# Changing a minibinder against segregation and condensation protein B

The target is segregation and condensation protein B from the Terrabacteria group.

Target sequence: MDLISQLRSRIESILLVIDAPVSAEALARTLGAEVSVVRDTLRATARELDDRGSGMDLRENAEGWRLYTRRENADAVEAFLLDGTQPRLSRAALETLAVIAYRQPVTRAQVAAVRGVNVDGVVRTLTLRGLIKEAEPEPSTLAHRYETTELFLELLGIDSLARLPELAPLLPGVEAIDEEF

Starting binder: SHDDDDDDVAETMIKLLALLLEFVEFKKEGDKEKAKELEDEMKRIASTKLSGKSREEFEQFLQQYA

Folding the sequences together gives this model.
């Protein structure tokens, strides 16, 4: 049984508690290590997790490194999240989720305006369930905005938001012959 | 646009997606009766409240869950 390095052990602990991807440079500064060594450690960790079939998947995107669930296990994760040990989301919560999916990135006030009700509790619930997350704030007001997550896409079985039916062009009440276009 | 019809189409698409999310949940739980009920409701709403490209897009999207 091989021991992991102290550096890897520290990196894994940080990865467990972050809420956004982290750069190798930020890890190196925090840990007092060479960036190249941190980067090599991250890549070796990602390969080792993948090779041994871990339920964790260490990935790099444009924003940095983050732990994800293993893609092969998406059905198990979805089954747990949708199973009866958690309360089923209400129709109203799903309607709020649908508003966010079509209007993202969107503020709570914008969502509430479309829904016609206060959405604070539902937004918190959807966040805790991992179906939405905070996005870049609105530039003019700095209000928090929300967007759907990878888990939302997995729930629907689609690989991108581009697969959602687009919101139709707004149609007049008479959908006259010429408006088919 | 500026009238109630535009809001109705937007509300319809949002309602359909919410029903779809519920449908997927019941389908994964194996509740065939509830899933069928939701599928029928979605088809009825799409056929009566959507038209043209919107209806075609939603119906095509729904087919992936057949």
């Amino acid at each position: 049984m091989d021991l992991i390095s102290q550096l890897r052990s520290r990196i894994e602990s940080i990865l467990l508690v972050i809420d956004a991807p982290v750069s190798a440079e930020a890890l190196a500064r925090t840990l007092g290590a060479e960036v190249s060594v941190v980067r090599d450690t991250l890549r070796a960790t990602a390969r080792e997790l993948d090779d041994r079939g871990s339920g964790m998947d260490l990935r790099e995107n444009a924003e940095g490194w983050r732990l994800y669930t293993r893609r092969e296990n998406a059905d198990a994760v979805e089954a747990f999240l949708l199973d009866g040990t958690q309360p089923r989301l209400s129709r109203a919560a799903l309607e709020t989720l649908a508003v966010i999916a079509y209007r993202q990135p969107v503020t709570r006030a914008q969502v509430a305006a479309v829904r016609g009700v206060n959405v604070d509790g539902v937004v918190r619930t959807l966040t805790l369930r991992g179906l939405i997350k905070e996005a870049e704030p609105e530039p003019s007001t700095l209000a928090h905005r929300y967007e759907t997550t990878e888990l939302f896409l997995e729930l629907l079985g689609i690989d991108s938001l581009a697969r959602l039916p687009e919101l139709a062009p707004l149609l007049p009440g008479v959908e006259a012959i010429d408006e088919e276009f | 646009s500026h009238d109630d019809d535009d809001d109705d189409v937007a509300e319809t698409m949002i309602k359909l997606l919410a029903l779809l999310l519920e449908f997927v949940e019941f389908k994964k739980e194996g509740d065939k009766e509830k899933a069928k009920e939701l599928e029928d409701e979605m088809k009825r709403i799409a056929s009566t409240k959507l038209s043209g490209k919107s209806r075609e897009e939603f119906e095509q999207f729904l087919q992936q869950y057949a």

All structures and binding outcomes here are computed predictions, with no experiment behind them.

## Trial 1: D5L+A10Q+I14F

The starting binder serves as the reference, meaning the best design so far. In its first helix, D5 has no lasting contact, A10 grazes target R103, and I14 rests against target A98, V99 and Y102. Is the D5L+A10Q+I14F variant predicted to be a poorer binder?

No, an equivalent one, and the reference stays. Q10 hydrogen-bonds to target R103, F14 extends the old contacts to target R103 and V114, and L5 remains unengaged. Extra contacts need not improve a design.

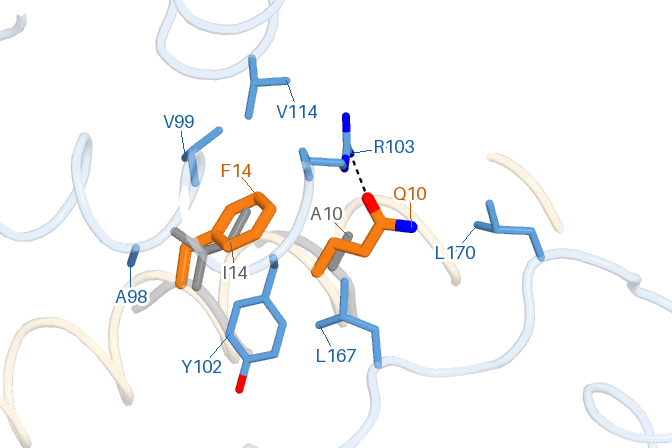
I14F and A10Q near target A98, V99, Y102, R103 and V114, with old side chains gray, new ones orange and target residues blue. These views use one predicted model apiece and draw its polar contacts as dashes; the description keeps to bonds found in a majority of the models.

## Trial 2: L21M+E25Q+F26Y

In the binder's first helix, L21 meets target L94, L97, F152, L155 and L156, while E25 and F26 lie against target R88. How would binding shift with L21M+E25Q+F26Y?

It is predicted to strengthen, and this variant becomes the reference. Q25 and Y26 both stay against target R88, with Q25 hydrogen-bonding to the target's L89 backbone and Y26 to R88 itself. M21 contacts target L94, L97 and A98, while binder L20 loses target L156. The hydrogen bonds may explain the gain, though no change is tested alone.

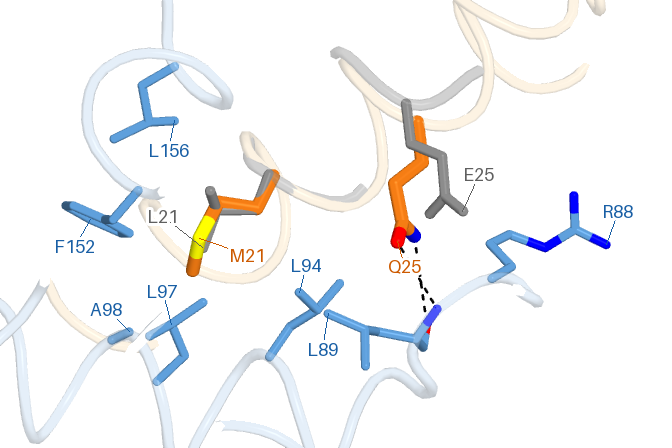
L21M and E25Q among target R88, L89, L94, L97, A98, F152 and L156.

## Trial 3: D6P+V9T+A10E

Early in the reference's first helix, D6 and V9 have no persistent partners, and A10 brushes target R103. Does D6P+V9T+A10E weaken or strengthen the binder's grip?

Neither: the predicted grip is essentially unchanged, so the reference stays. E10 forms a salt bridge with target R103, while P6 and T9 remain unengaged. The new charge pair may only repay the cost of drawing its partners out of water.

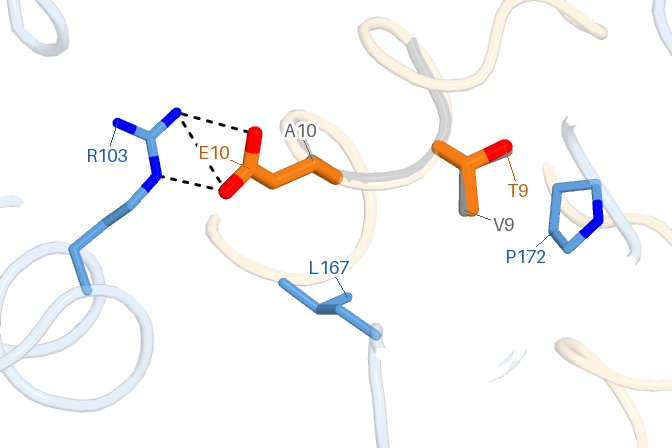
A10E and V9T with target R103, L167 and P172, the old binder overlaid on the new pose.

## Trial 4: A18V+E29K+F61D

In the binder's first helix, A18 sits against target L94 and E95, and E29 forms a salt bridge with target R88. Its third-helix F61 covers target I158, R163, L164 and P165. With A18V+E29K+F61D, would the complex be more or less stable?

Far less stable in the prediction, and the changes are dropped. The binder shifts, and D61 only skims target P165 and E166. K29 touches target R88 without the salt bridge, and V18 adds target R91. Binder M13 and L17 lose target P165 and L156, respectively. Putting a charge on a largely nonpolar patch and breaking a charge pair probably both hurt.

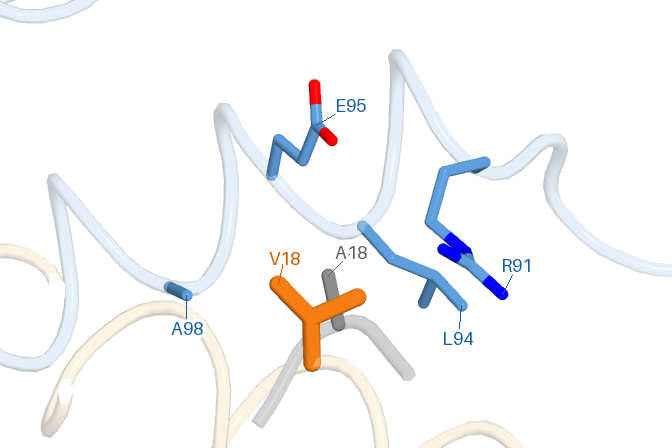
A18V beside target R91, L94, E95 and A98.

## Trial 5: K15Y+V24I+F58W

In the binder's first helix, K15 has no regular partner and V24 just reaches target L155. Its third-helix F58 leans on target P165. Is K15Y+V24I+F58W an improvement or a regression in binding?

A predicted improvement, and it becomes the reference. Y15 hydrogen-bonds to target R91 and lies against E95, I24 meets target L156, and W58 only grazes target P165. Binder L19 also gains target R91, and M21 gains target L155. A closer fit along the first helix seems the likeliest cause.

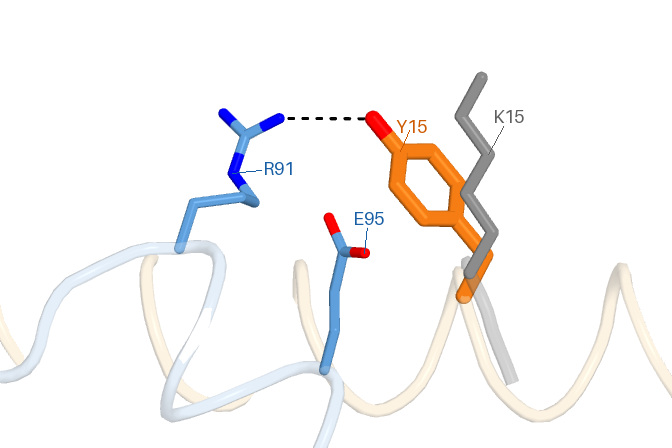
K15Y beside target R91 and E95.

## Trial 6: A10E+Y15D+E29A

Along the reference's first helix, A10 touches target L167, Y15 engages target R91 and E95, and E29 pairs with target R88. Is A10E+Y15D+E29A expected to make a poorer binder?

No, a comparable one, and the reference stays. E10 and D15 form salt bridges with target R103 and R115, respectively. A29 hardly reaches target R88, and binder Y26 loses its hydrogen bond there. The new charge pairs may offset these and other losses.

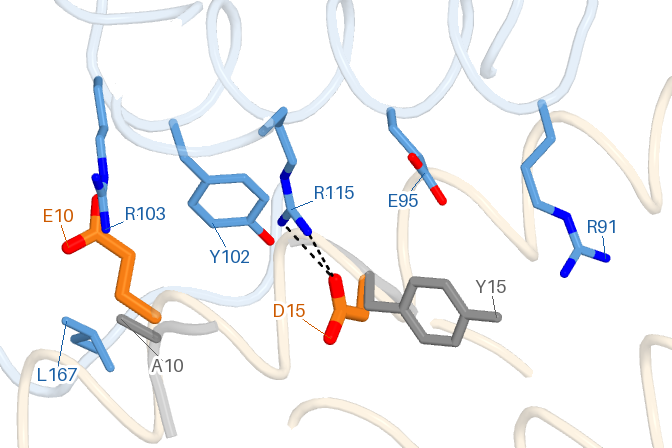
A10E and Y15D with target R91, E95, R103, R115 and L167.

## Trial 7: D6W+Q25V+F61V

Binder D6 brushes target L170, Q25 touches target R88 and bonds to the L89 backbone, and F61 covers target R163, L164 and P165. How would binding respond to D6W+Q25V+F61V?

It is predicted to weaken sharply, so the reference stays. W6 reaches target R103 and L170, but V25 keeps only a faint contact with target R88, and V61 retains only target P165. Binder Y26 also loses its hydrogen bond. Valine's side chain can neither hydrogen-bond like glutamine's nor cover as much as a ring, so either valine could be responsible.

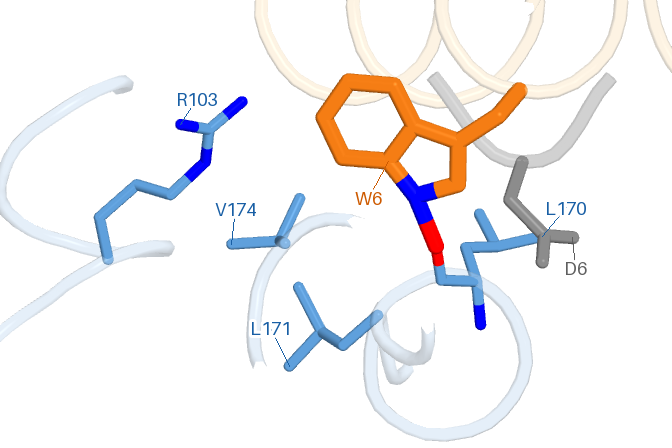
D6W near target R103, L170, L171 and V174.

## Trial 8: A18K+E29D+K53L

Binder A18 nestles against target L94 and E95. Binder E29 and third-helix K53 form salt bridges with target R88 and E175, respectively. Would A18K+E29D+K53L leave the complex more or less stable?

Much less stable, by prediction, and the changes are discarded. The variant cannot be placed reliably on the target, so its contacts are unknown. A long lysine may not fit where alanine sits, and disturbing the salt bridges could add to the cost.

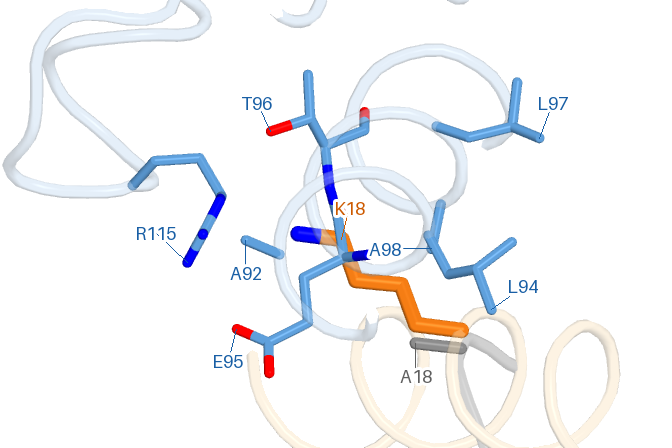
A18K near target L94, E95, A98 and R115, with the variant overlaid on the earlier design's pose.

## Trial 9: Y15F+E22D+E57Q

Binder Y15 hydrogen-bonds to target R91, and first-helix E22 pairs with that arginine while touching target L94. The binder's third-helix E57 bonds to the backbone of target E166, close to its like charge. Does Y15F+E22D+E57Q loosen or tighten the grip?

Neither: the modelled grip is about the same, and the reference stays. F15 loses the hydrogen bond but keeps target E95, D22 pairs with target R88 and R91, and Q57 keeps the backbone bond without the repulsion. Small gains and losses may cancel.

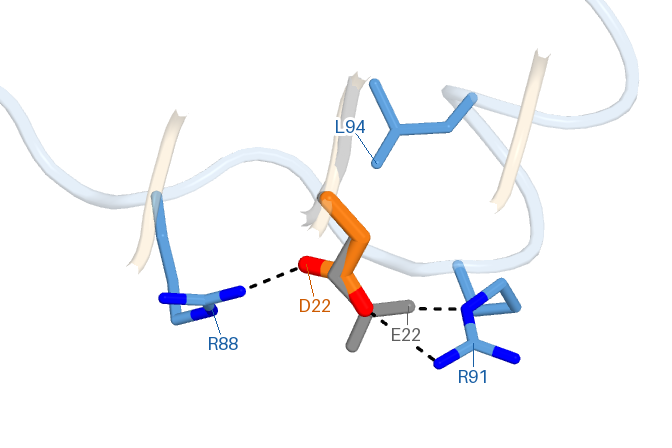
E22D beside target R88, R91 and L94.

## Trial 10: L19V+L38I+F61K

The binder's first-helix L19 rests on target R91, which its second-helix L38 only brushes. Binder F61 spans target R163, L164 and P165. For binding, is L19V+L38I+F61K a step forward or back?

A predicted step back, so it is not kept. V19 and I38 preserve the old contacts, whereas K61 trades the ring's packing for a hydrogen bond to the target's R163 backbone. That trade is the likeliest cause.

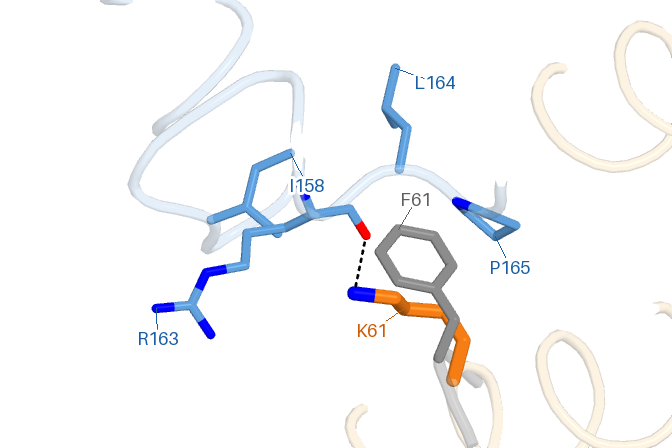
F61K beside target I158, R163, L164 and P165.

## Trial 11: H2L+E22L+W58F

Binder H2, in the opening loop, has no stable contact. E22 pairs with target R91 and touches L94, and W58 skims target P165. Is the H2L+E22L+W58F variant a poorer binder than the reference?

Yes, it is predicted to be poorer and is set aside. L22 keeps target L94 but cannot form the salt bridge, and binder L19 also loses target R91. L2 and F58 behave much like their predecessors, which points to the missing acid at position 22.

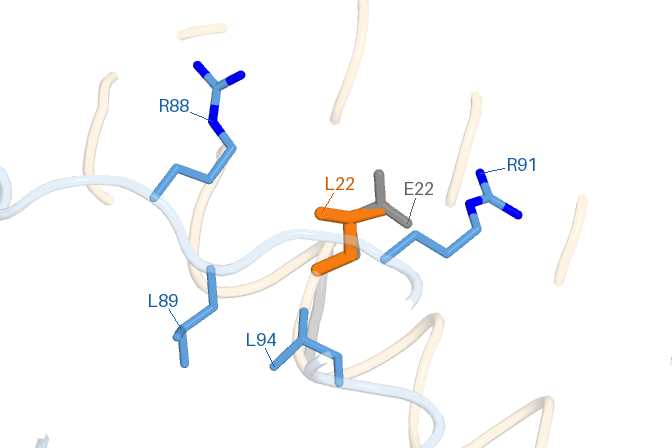
E22L with target R88, L89, R91 and L94.

## Trial 12: S1W+E29W+F61L

S1, at the binder's tip, holds no target residue. Binder E29 pairs with target R88, and F61 lies across target R163, L164 and P165. How would binding shift under S1W+E29W+F61L?

It is expected to weaken, and the reference stays. W1 finds no partner, W29 leans on target R88 without a salt bridge, and L61 holds only target P165. Binder L20, M21 and E57 gain contacts, but apparently too little to replace the ring and the charge pair.

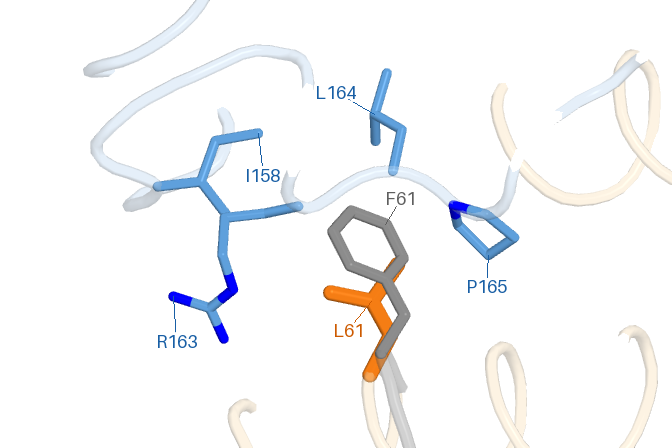
F61L near target I158, R163, L164 and P165.

## Trial 13: M13V+Y15K+A18E

In the binder's first helix, M13 touches target P165 and L167, Y15 engages target R91 and E95, and A18 faces target L94 and E95. Would M13V+Y15K+A18E make the complex more or less stable?

Less stable in the model, so the changes are dropped. V13 touches target Y102 in place of the old partners. K15 brings a positive charge near target R91, and E18, though paired with R91, sits near the target's negative E95. Repulsion and lost methionine packing may both contribute.

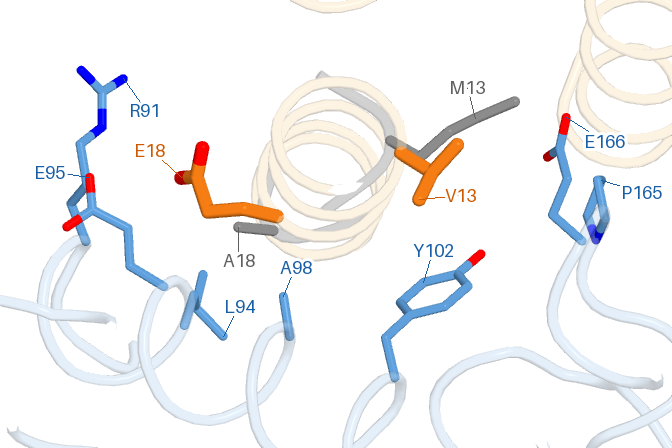
A18E and M13V with target R91, L94, E95, Y102 and P165.

## Trial 14: L17F+Y26E+S54Y

The binder's first-helix L17 sits among target A98, Y102, L156 and L164. Its Y26 hydrogen-bonds to target R88, and third-helix S54 has no lasting contact. Does L17F+Y26E+S54Y weaken or strengthen the grip?

It weakens the predicted grip, and the reference stays. F17 adds target F152, E26 forms a salt bridge with target R88, and Y54 meets target L170. These contacts do not explain the decline. The larger F17 might disturb the fit elsewhere, since binder M21 loses target L155 and E57 loses its bond to target E166.

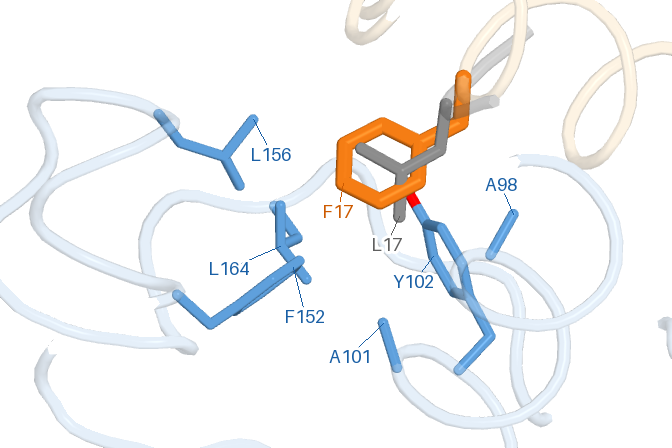
L17F among target A98, A101, Y102, F152, L156 and L164.

## Trial 15: L17A+L19V+Y65K

Binder L17 contacts target A98, Y102, L156 and L164, and L19 touches target R91. The binder's third-helix Y65 lies against target L156 and bonds to its backbone. Is L17A+L19V+Y65K an improvement or a regression?

A large regression in predicted binding, and it is not kept. The binder shifts, A17 retains only target Y102, and V19 scarcely reaches target R91. K65 bonds to the backbone of target L156 and G157 but lacks the ring's packing. Lost nonpolar contact at positions 17 and 65 is the likely cause.

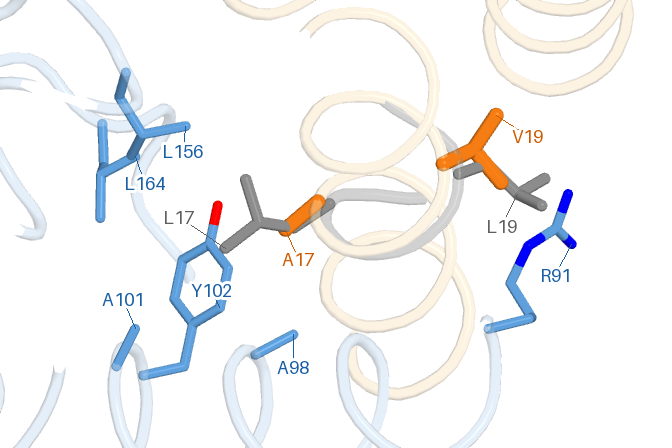
L17A and L19V with target R91, A98, Y102, L156 and L164.

## Trial 16: I14A+I24V+F61L

Binder I14 meets target A98, V99 and Y102, I24 meets target L156, and F61 covers target R163, L164 and P165. Does I14A+I24V+F61L make a poorer binder?

Yes, the prediction is poorer, and the reference stays. A14 merely grazes target A98 and Y102, V24 just reaches target L155, and L61 keeps only target P165. Each side chain shrinks, probably leaving the interface less well filled despite new contacts from binder L20 and M21.

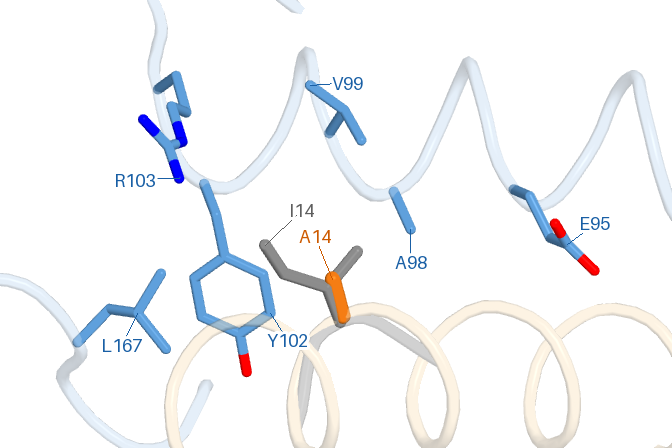
I14A near target E95, A98, V99, Y102 and R103.

## What this target wants from a binder

The best design carries L21M+E25Q+F26Y and K15Y+V24I+F58W. It is predicted to bind far better than the starting binder, with a confidently modelled interface.

Final binder: SHDDDDDDVAETMIYLLALLMEFIQYKKEGDKEKAKELEDEMKRIASTKLSGKSREEWEQFLQQYA

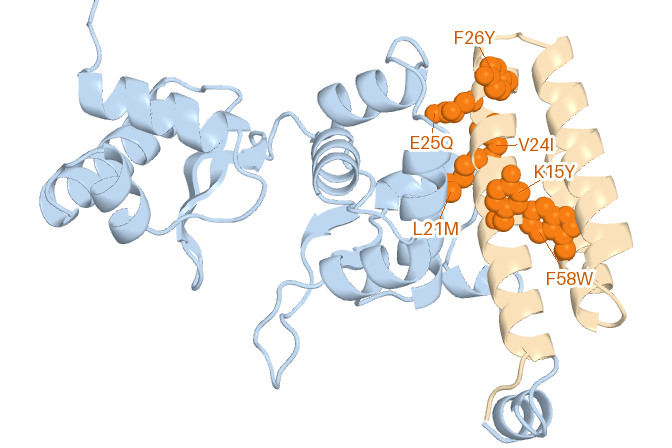
The whole final complex, with the target pale blue, the binder pale orange and side chains that differ from the start as orange spheres.

The predictions favor a nonpolar face on the binder's first helix, where I14, L17, M21 and I24 cover target L94, L97, A98, Y102, L155 and L156. Phenylalanine appears tolerated at binder position 14, while leucine fares best at 17 and small alanine at 18. On the third helix, they favor the rings of F61, against target R163 to P165, and Y65, against target L156. Every variant replacing A18 or F61 fares worse, though always alongside other changes.

Around that face, the predictions favor polar partners: an acid at binder position 22 for target R91, Q25 for the target's L89 backbone, and Y26 for target R88. Binder Y15 and E29 also engage these arginines, but seem replaceable when other contacts compensate.

They argue against shrinking the central nonpolar side chains, enlarging position 18, putting a charge at 61 or removing the acid at 22. Added contacts with target R103 bring no net gain in any variant. Because changes always come in groups, each of these preferences remains an inference.